The site on this target, an HTH arsR-type domain-containing protein from Halobacteriales, posed a problem of charge. Its mostly helical surface was crowded with aspartates and glutamates, with a few hydrophobic side chains among them. Carboxylates are costly to pull out of water, so a nanobody covering them has to offer something in return.

Target sequence: MVRDLADDAPELQDVLDALDDPACRRIIMELRDPMTARELADATDIPLSTLYRKLDMLSEASLVDERTEIREDGHHTSRYRITVESVNISLTDDREFDVSIDRPPETTDERLERLWTEVRKET

Starting nanobody: QVQLAESGGGLVQPGGSLRLSCSASGGIDDFYRAGWYRQAPGKQRELVASIRGFSYPRTNYADSVKGRFTISRDNVEKRVYLEMNNLKPEDTAVYYCNARRLSVEYWGQGTQVTVSS

The two are predicted to dock like this:
């Protein structure tokens, strides 16, 4: 019911908003591996405040996701990773546009982290 | 440190109009998703209206305000507005601006709207 808090599939316009933005496309191209916002800012030469706005657009479009980590000093650090391999736009039988996003295959490291997380939950 | 600020609340007679405004310390145009919630005494905070996107905004409204309230954003003035028309006593509440960026939600301190004869 509350669509503004949902983790639903992106709407077509969210994907179009993000992909039409040159800075968003540049961030996608830099995200070969998970990176922090600072690392992305350095790699793209985008000011950090602007970078967060672009990451927000990418996240709303389901093209990037965020993993929050707690460092040894207790501060939070987020890493961003690409969640898109391809974007499919189709016209449905009801004559509405639909968008779907194919995710990249899970890496071995990501599989091991997921399994480790599941083990911790059972303890 | 993002801070949201509401303005435009006040006392108005039934049938009257008000326009609420929300700004953010870093610019409300930093937020792809923003909205207005309200809370009347003794009630739960409820969504009033939300807006998503910049050039092609998509809006959503609570059933109780559809046709009377309009949410909008102005990227030049860097504000999100709630135009409230045909106000009713049941619209009396504290109205809160809300914005979301990535995994973090931000809230304003609220502005009082009172609809009374």
């Amino acid at each position: 019911m509350v669509r503004d808090l949902a983790d639903d599939a992106p709407e077509l316009q969210d994907v179009l908003d993000a992909l039409d933005d040159p800075a968003c496309r540049r961030i996608i191209m830099e995200l070969r591996d998970p990176m922090t916002a600072r690392e992305l800012a350095d790699a793209t030469d985008i000011p950090l405040s602007t970078l967060y706005r672009k990451l927000d657009m990418l996240s709303e479009a389901s093209l990037v996701d965020e993993r929050t980590e707690i460092r040894e000093d207790g501060h939070h650090t987020s890493r961003y990773r690409i969640t898109v391999e391809s974007v499919n736009i189709s016209l449905t039988d009801d004559r509405e546009f639909d968008v779907s996003i194919d995710r990249p295959p899970e890496t071995t490291d990501e599989r091991l982290e997921r399994l480790w997380t599941e083990v911790r939950k059972e303890t | 440190q993002v801070q949201l600020a509401e303005s435009g609340g006040g006392l108005v007679q039934p049938g009257g109009s008000l326009r609420l405004s929300c700004s953010a310390s870093g610019g409300i145009d930093d937020f792809y998703r923003a909205g207005w919630y309200r809370q009347a005494p003794g009630k739960q905070r409820e969504l009033v209206a939300s807006i998503r996107g910049f050039s092609y905004p998509r809006t959503n409204y609570a059933d109780s305000v559809k046709g009377r309230f309009t949410i909008s954003r102005d990227n030049v003035e860097k504000r999100v507005y709630l135009e409230m028309n045909n106000l009713k006593p049941e619209d009396t509440a504290v109205y809160y601006c809300n914005a979301r960026r990535l995994s973090v939600e931000y809230w304003g301190q609220g502005t009082q709207v009172t609809v009374s004869s």

Numbering runs sequentially along each chain, not by an antibody scheme. All effects described here were judged from the interfaces of computed structures, and none was measured. Each mutant was made from, and compared with, the best design up to that point, called the reference. Mutated residues always belong to the nanobody, and the partners they touch belong to the target.

The first mutant changed Tyr32 to Trp and Ser103 to Thr. Tyr32, in CDR1, had hydrogen-bonded to the target's Asp14 and Asp17, packed against Met57 and Glu60, and made a backbone hydrogen bond to Asp56. Ser103, in CDR3, had hydrogen-bonded to Glu66. The mutant was predicted to bind far worse, and no reliable pose emerged. Possibly the bulkier indole could not stand in for the phenol.

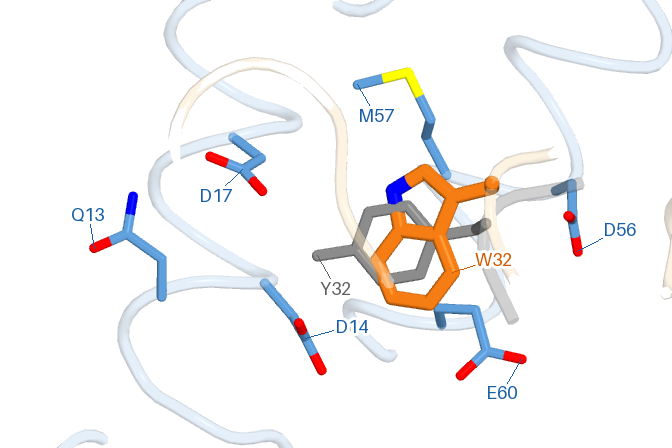
Tyr32 to Trp near Asp14, Asp17 and Glu60, with the old side chain gray, the new one orange and target residues blue. In every panel, a dashed line is a polar contact in that particular model; a bond that most other predictions lack is treated as absent in the text.

Next came Tyr32 to Phe, Tyr56 to Arg, Arg100 to Lys and Glu105 to Gln. Besides Tyr32's contacts, Tyr56 had rested on the target's Gln13 and Arg100 had grazed Asp56, while Glu105 had no steady partner. This ranked lower. Lys100 gained a salt bridge to Glu60, but Arg56 found no lasting contact, and Phe32, lacking a hydroxyl, lost the hydrogen bonds to Asp14 and Asp17. Those losses may have outweighed the gain.

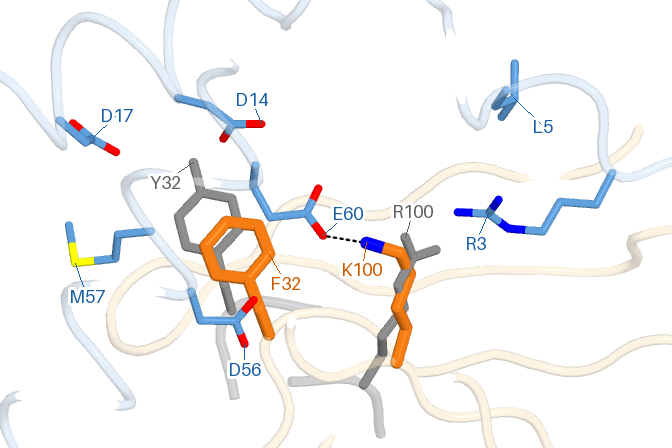
Tyr32 to Phe and Arg100 to Lys, with target Asp14, Asp17, Asp56 and Glu60.

Asp30 to Glu was paired with Ser103 to Asp. Asp30 had only brushed the target's Arg53 and Asp56, whereas Ser103 bonded to Glu66. The pair was predicted to be deleterious. Glu30 remained marginal and Asp103 lost contact, plausibly because a hydrogen-bond donor had become a carboxylate facing another carboxylate.

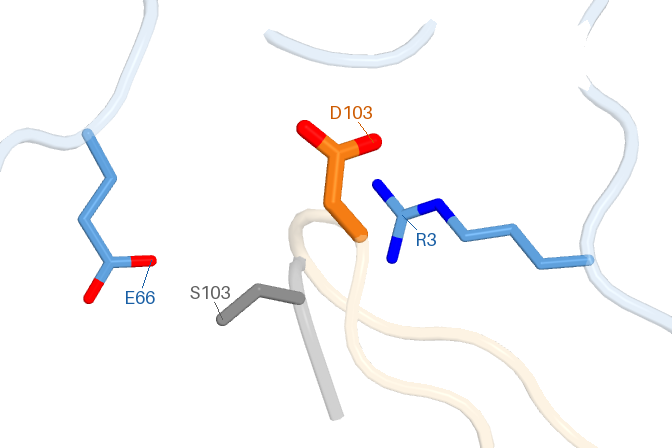
Ser103 to Asp beside target Arg3 and Glu66.

Phe31 to Tyr and Glu105 to Met altered a residue that scarcely reached the target's Asp56 and one with no steady contact. The mutant was predicted to bind better and became the reference. Tyr31 held no partner, but Met105 packed against Asp4, and the nanobody's Arg101 gained a salt bridge to Asp56. Removing a negative charge near an acidic surface probably helped, although neither mutation was tested alone.

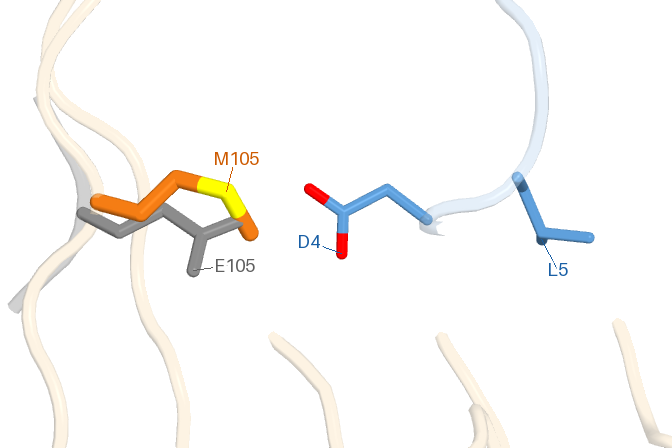
Glu105 to Met near target Asp4 and Leu5.

Arg33 to Lys came with three CDR2 mutations, Phe54 to Tyr, Tyr56 to Asn and Arg58 to Gln. Arg33 had formed a salt bridge with the target's Glu60, and Phe54 had lain against Arg53 and Met57. Tyr56 and Arg58 had both touched Gln13, with Arg58 also bridging to Asp14 and Asp17. The result ranked far lower, and the pose moved. Tyr54 kept its packing and Asn56 bonded to Asp17, but Lys33 and Gln58 made no salt bridges, the likeliest cost.

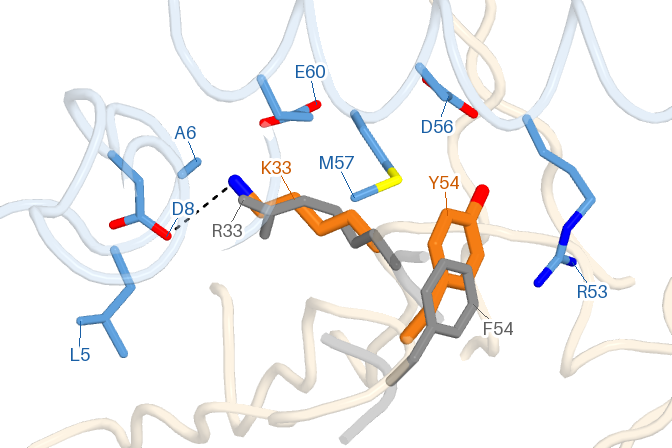
Arg33 to Lys and Phe54 to Tyr, with target Arg53, Met57 and Glu60.

Another mutant took Arg52 to Tyr and Leu102 to Ser. Arg52 had paired with the target's Glu11 and Asp14. Leu102 had sat against Tyr52, Leu55 and Tyr80, its backbone bonded to Asp56. Binding was predicted to be much worse, with no trustworthy pose. Giving up a charged anchor and a hydrophobic one together was presumably too much.

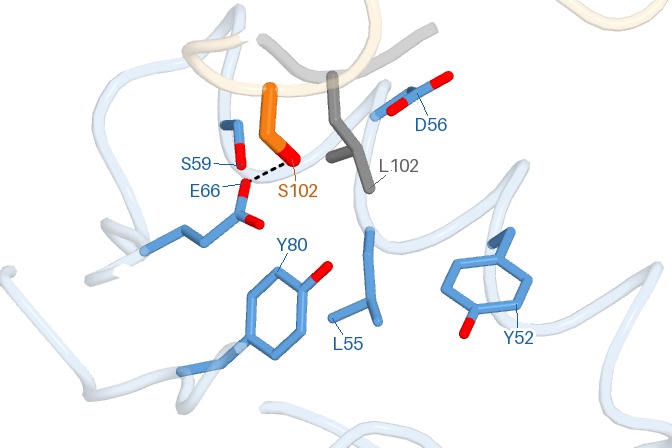
Leu102 to Ser by target Tyr52, Leu55 and Tyr80.

Ile28 to Leu, Ala34 to Pro, Ser55 to Asp and Arg100 to Lys involved residues without steady contacts, apart from Arg100's light touch on the target's Asp7 and Asp56. The set was predicted to be strongly deleterious and gave no dependable pose. Lost contacts do not explain this, though proline might have distorted the backbone, or Asp55 added unwelcome charge.

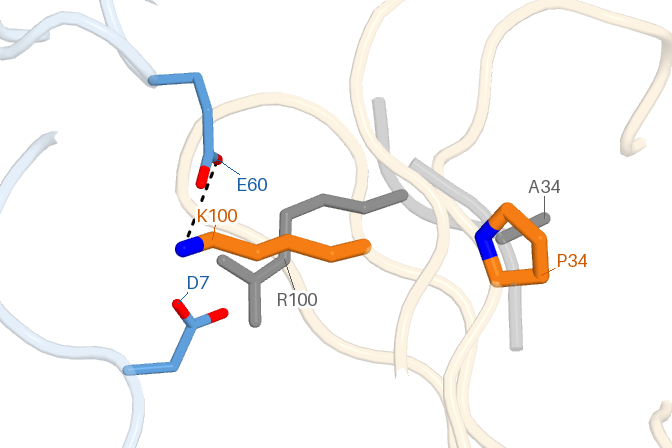
Arg100 to Lys and Ala34 to Pro, with target Asp7 and Glu60.

Tyr31 to Phe, Tyr32 to Phe, Arg100 to Lys and Leu102 to Gly followed. Tyr31 and Arg100 had touched little, while Tyr32 held the target's Asp14 and Asp17 and Leu102 covered the hydrophobic patch. This mutant ranked well below the reference. Lys100 again reached Glu60, but Phe32 lost the aspartate bonds and Gly102 retained only the backbone bond to Asp56. The new salt bridge apparently could not compensate.

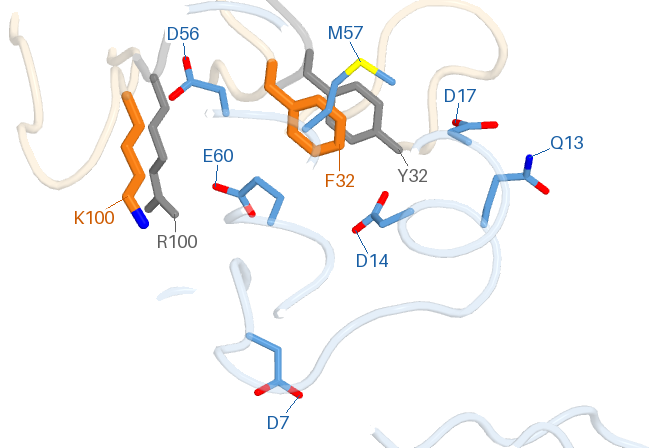
Tyr32 to Phe and Arg100 to Lys, with target Asp7, Asp14, Asp17 and Glu60.

Tyr32 to Phe and Tyr56 to Phe removed just two hydroxyls, from the residue bonded to the target's Asp14 and Asp17 and the one lying on Gln13. The prediction was for far worse binding. Phe56 still touched Gln13, but Phe32 lost its hydrogen bonds and Met57, the pose shifted, and the nanobody's Arg101 left Asp56. This suggested that Tyr32's hydroxyl helped position the whole interface.

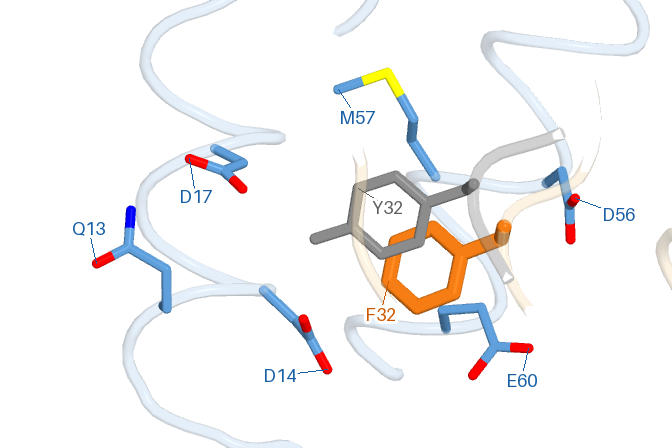
Tyr32 to Phe among target Asp14, Asp17, Met57 and Glu60.

Asp29 to Val, Phe54 to Leu, Arg101 to Asn and Leu102 to Pro were tried together. Asp29 had no steady partner, Phe54 had covered the target's Arg53 and Met57, Arg101 had engaged Tyr52 and Asp56, and Leu102 had occupied the hydrophobic patch. The mutant ranked far lower and could not be placed with confidence. Asparagine cannot form a salt bridge and proline has no backbone NH to donate, so CDR3 may have lost its grip around Asp56.

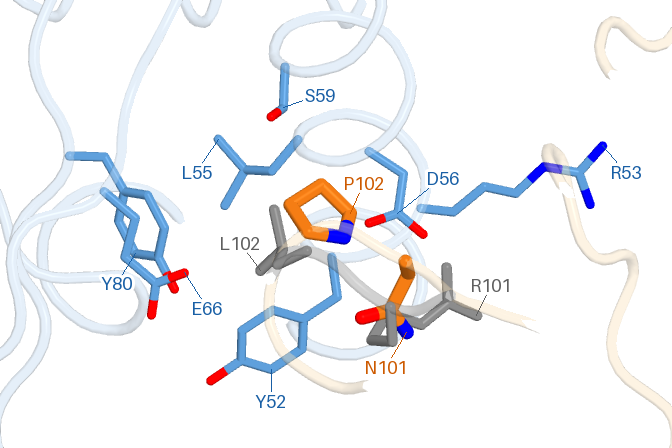
Leu102 to Pro and Arg101 to Asn, overlaid on the earlier pose, with target Tyr52, Leu55, Asp56 and Tyr80.

Arg58 to Lys and Ser103 to Lys replaced a partner of the target's Gln13, Asp14 and Asp17 and the donor to Glu66. They were predicted to bind worse than the reference residues. Lys58 turned to Glu11 instead, and Lys103 merely packed against Glu66. Positive charge alone seemed insufficient, perhaps because arginine's broad guanidinium spans neighboring carboxylates more easily.

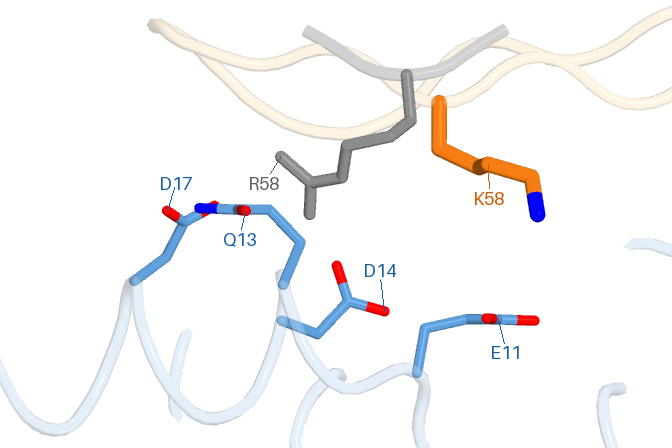
Arg58 to Lys near target Glu11, Gln13, Asp14 and Asp17.

Leu102 to Trp and Ser103 to Ala changed the CDR3 residues on the target's hydrophobic patch and on Glu66. A strongly deleterious effect was predicted. Trp102 lay against Ser59, Asp65 and Glu66, bonding to the last, away from Tyr52, Leu55 and Tyr80, while Ala103 lost contact. The indole was probably too large for the leucine's place.

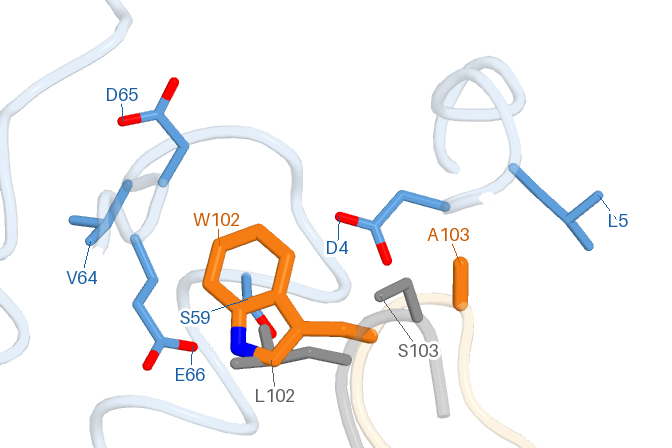
Leu102 to Trp and Ser103 to Ala, with the old binder overlaid on the new pose, near target Ser59, Asp65 and Glu66.

Tyr31 to Phe and Tyr32 to Phe were then combined with Leu102 to Ile and Met105 to His. Tyr31 had no steady partner, but the others had held the target's Asp14 and Asp17, the hydrophobic patch and Asp4, respectively. This ranked much lower, without a credible pose. The missing hydroxyl at 32 was a suspect, though the mutations could not be separated.

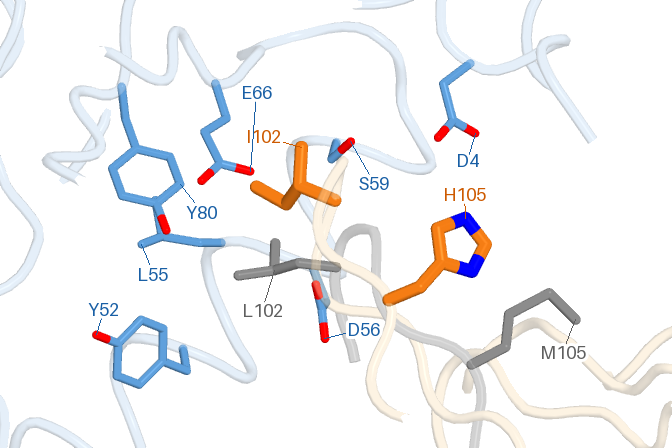
Leu102 to Ile and Met105 to His, with target Asp4, Tyr52, Leu55 and Tyr80.

Tyr32 to His, with Tyr56 to Phe, again altered the partners of the target's aspartate pair and Gln13. The mutant was predicted to bind far worse. Phe56 stayed on Gln13 and His32 bonded to Asp14, but Asp17 and Met57 were lost, and the nanobody shifted, pulling its Phe54 off Arg53 and Met57. Histidine was likely too short to do all that tyrosine did.

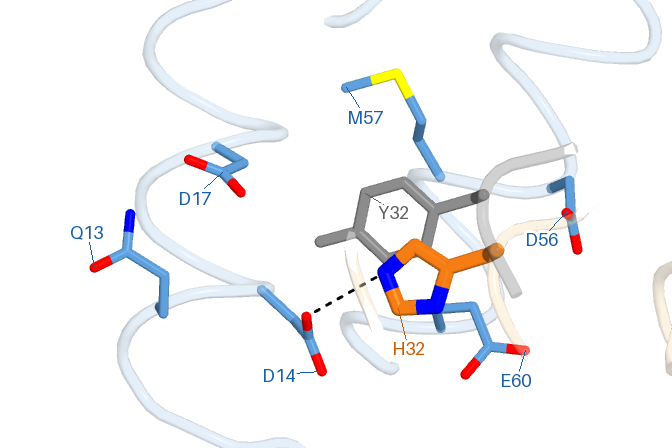
Tyr32 to His among target Asp14, Asp17, Met57 and Glu60.

Ala34 to Ser, Arg100 to Lys, Leu102 to Ile and Val104 to Thr came next. Of the old residues, only Leu102 had made firm contact, at the target's hydrophobic patch and Asp56. The combination was predicted to be beneficial and became the reference. Ile102 kept those contacts, adding packing on Glu66 and a backbone bond to Ser59, while Lys100 bridged to Glu60. Ser34 and Thr104 touched little or nothing. Lys100 and Ile102 had both appeared in lower-ranked mutants, so any benefit from them probably depended on the other anchors staying intact.

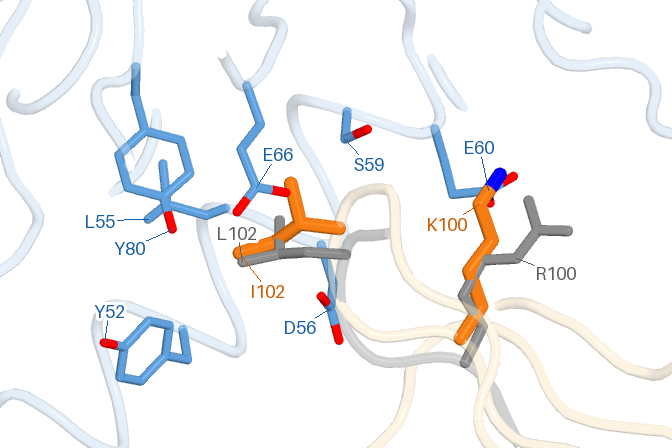
Leu102 to Ile and Arg100 to Lys, with target Tyr52, Leu55, Ser59, Glu60, Glu66 and Tyr80.

On this background, Tyr32 to Phe and Ile102 to Gly changed the donor to the target's Asp14 and Asp17 and the residue covering Tyr52, Leu55 and Tyr80. The mutant ranked far lower and its pose moved. Phe32 kept only Met57 and Glu60, and Gly102 only the backbone bond to Asp56, consistent with both side chains acting as anchors.

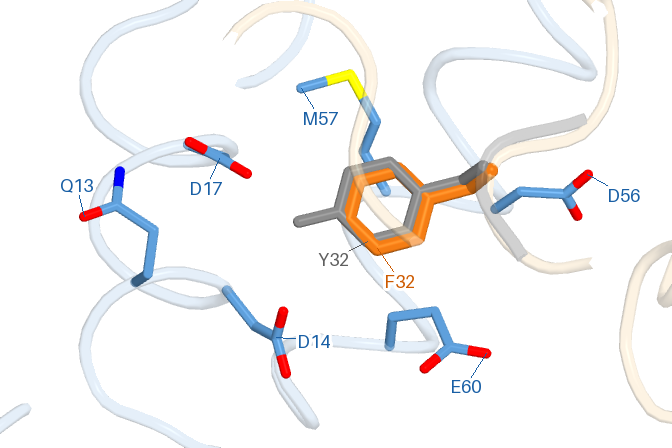
Tyr32 to Phe, with target Asp14, Asp17, Met57 and Glu60.

Asp29 to Leu, Tyr32 to Asp, Arg33 to Lys and Tyr56 to Trp replaced a faint contact with the target's Arg53, the bonds to Asp14 and Asp17, a salt bridge to Glu60 and packing on Gln13. Much worse binding was predicted, and no pose was convincing. Asp32 would have put a negative charge among carboxylates, a plausible source of repulsion.

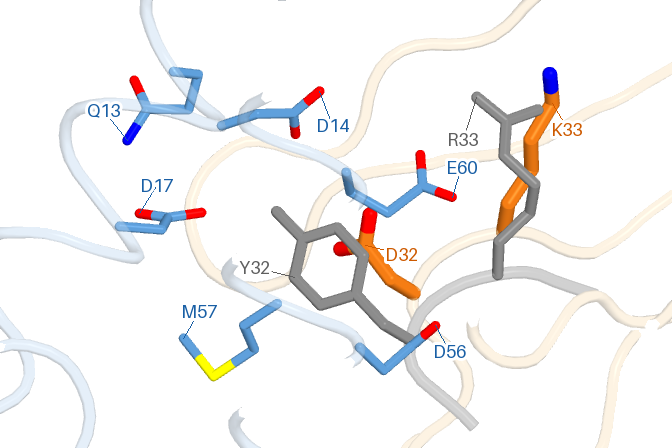
Tyr32 to Asp and Arg33 to Lys near target Asp14, Asp17 and Glu60.

Tyr56 to His, Arg58 to Tyr, Ser103 to Trp and Thr104 to Asp altered the residues at the target's Gln13, Asp14 and Asp17, along with those bonding to and grazing Glu66. This ranked far below the reference, in a displaced pose. His56 lost contact, Tyr58 offered Asp14 a hydrogen bond in place of the salt bridges, Trp103 only packed on Glu66, and Asp104 barely reached Arg3. The carboxylates were probably left less well satisfied.

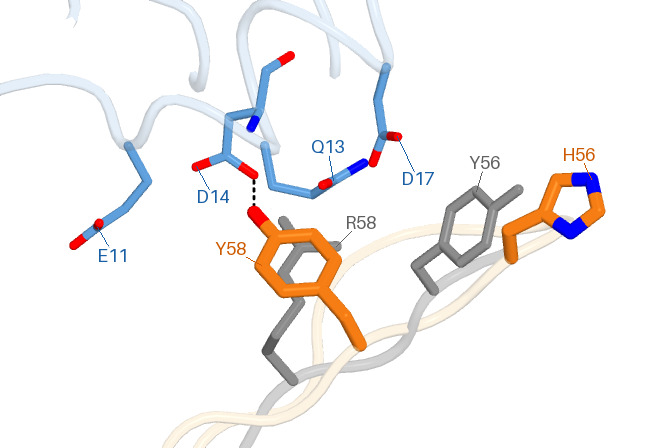
Arg58 to Tyr and Tyr56 to His, with target Glu11, Gln13, Asp14 and Asp17.

The best design overall carried Phe31 to Tyr, Ala34 to Ser, Arg100 to Lys, Leu102 to Ile, Val104 to Thr and Glu105 to Met. It was predicted to bind better than the start, with a confidently modelled interface.

Final nanobody: QVQLAESGGGLVQPGGSLRLSCSASGGIDDYYRSGWYRQAPGKQRELVASIRGFSYPRTNYADSVKGRFTISRDNVEKRVYLEMNNLKPEDTAVYYCNAKRISTMYWGQGTQVTVSS

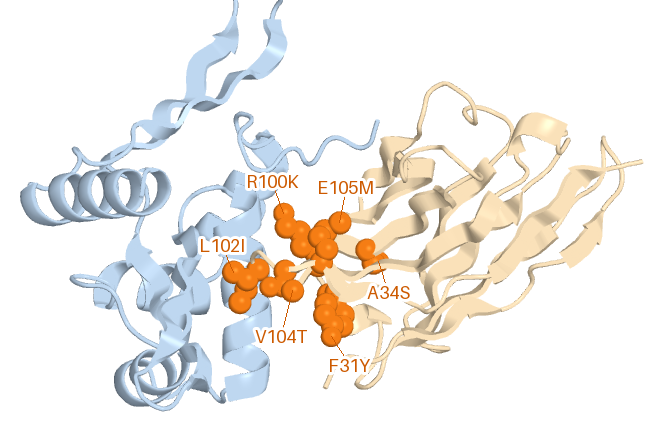
The whole final complex, with the target pale blue, the nanobody pale orange and side chains that differ from the start as orange spheres.

The predictions favored a nanobody that met the target's acids with well-placed donors and cations. Tyr32 supplied a hydroxyl for the target's Asp14 and Asp17 and a ring for Met57 and Glu60. Every mutant that replaced it ranked lower, though always with other mutations present. The nanobody's Arg52 and Arg58 served the target's Glu11, Asp14 and Asp17, its Arg33 and Lys100 served Glu60, and its Arg101 served Asp56.

Around that network, the models favored a medium aliphatic side chain, Leu or Ile, at position 102 for the target's Tyr52, Leu55 and Tyr80, and a small donor, Ser103, for Glu66. The aromatic Phe54 and Tyr56 added packing on the target's Met57 and Gln13. The predictions argued against new carboxylates facing the acidic surface, replacing the anchoring arginines even with lysine, proline at 34 or 102, and side chains much larger or smaller than leucine at 102.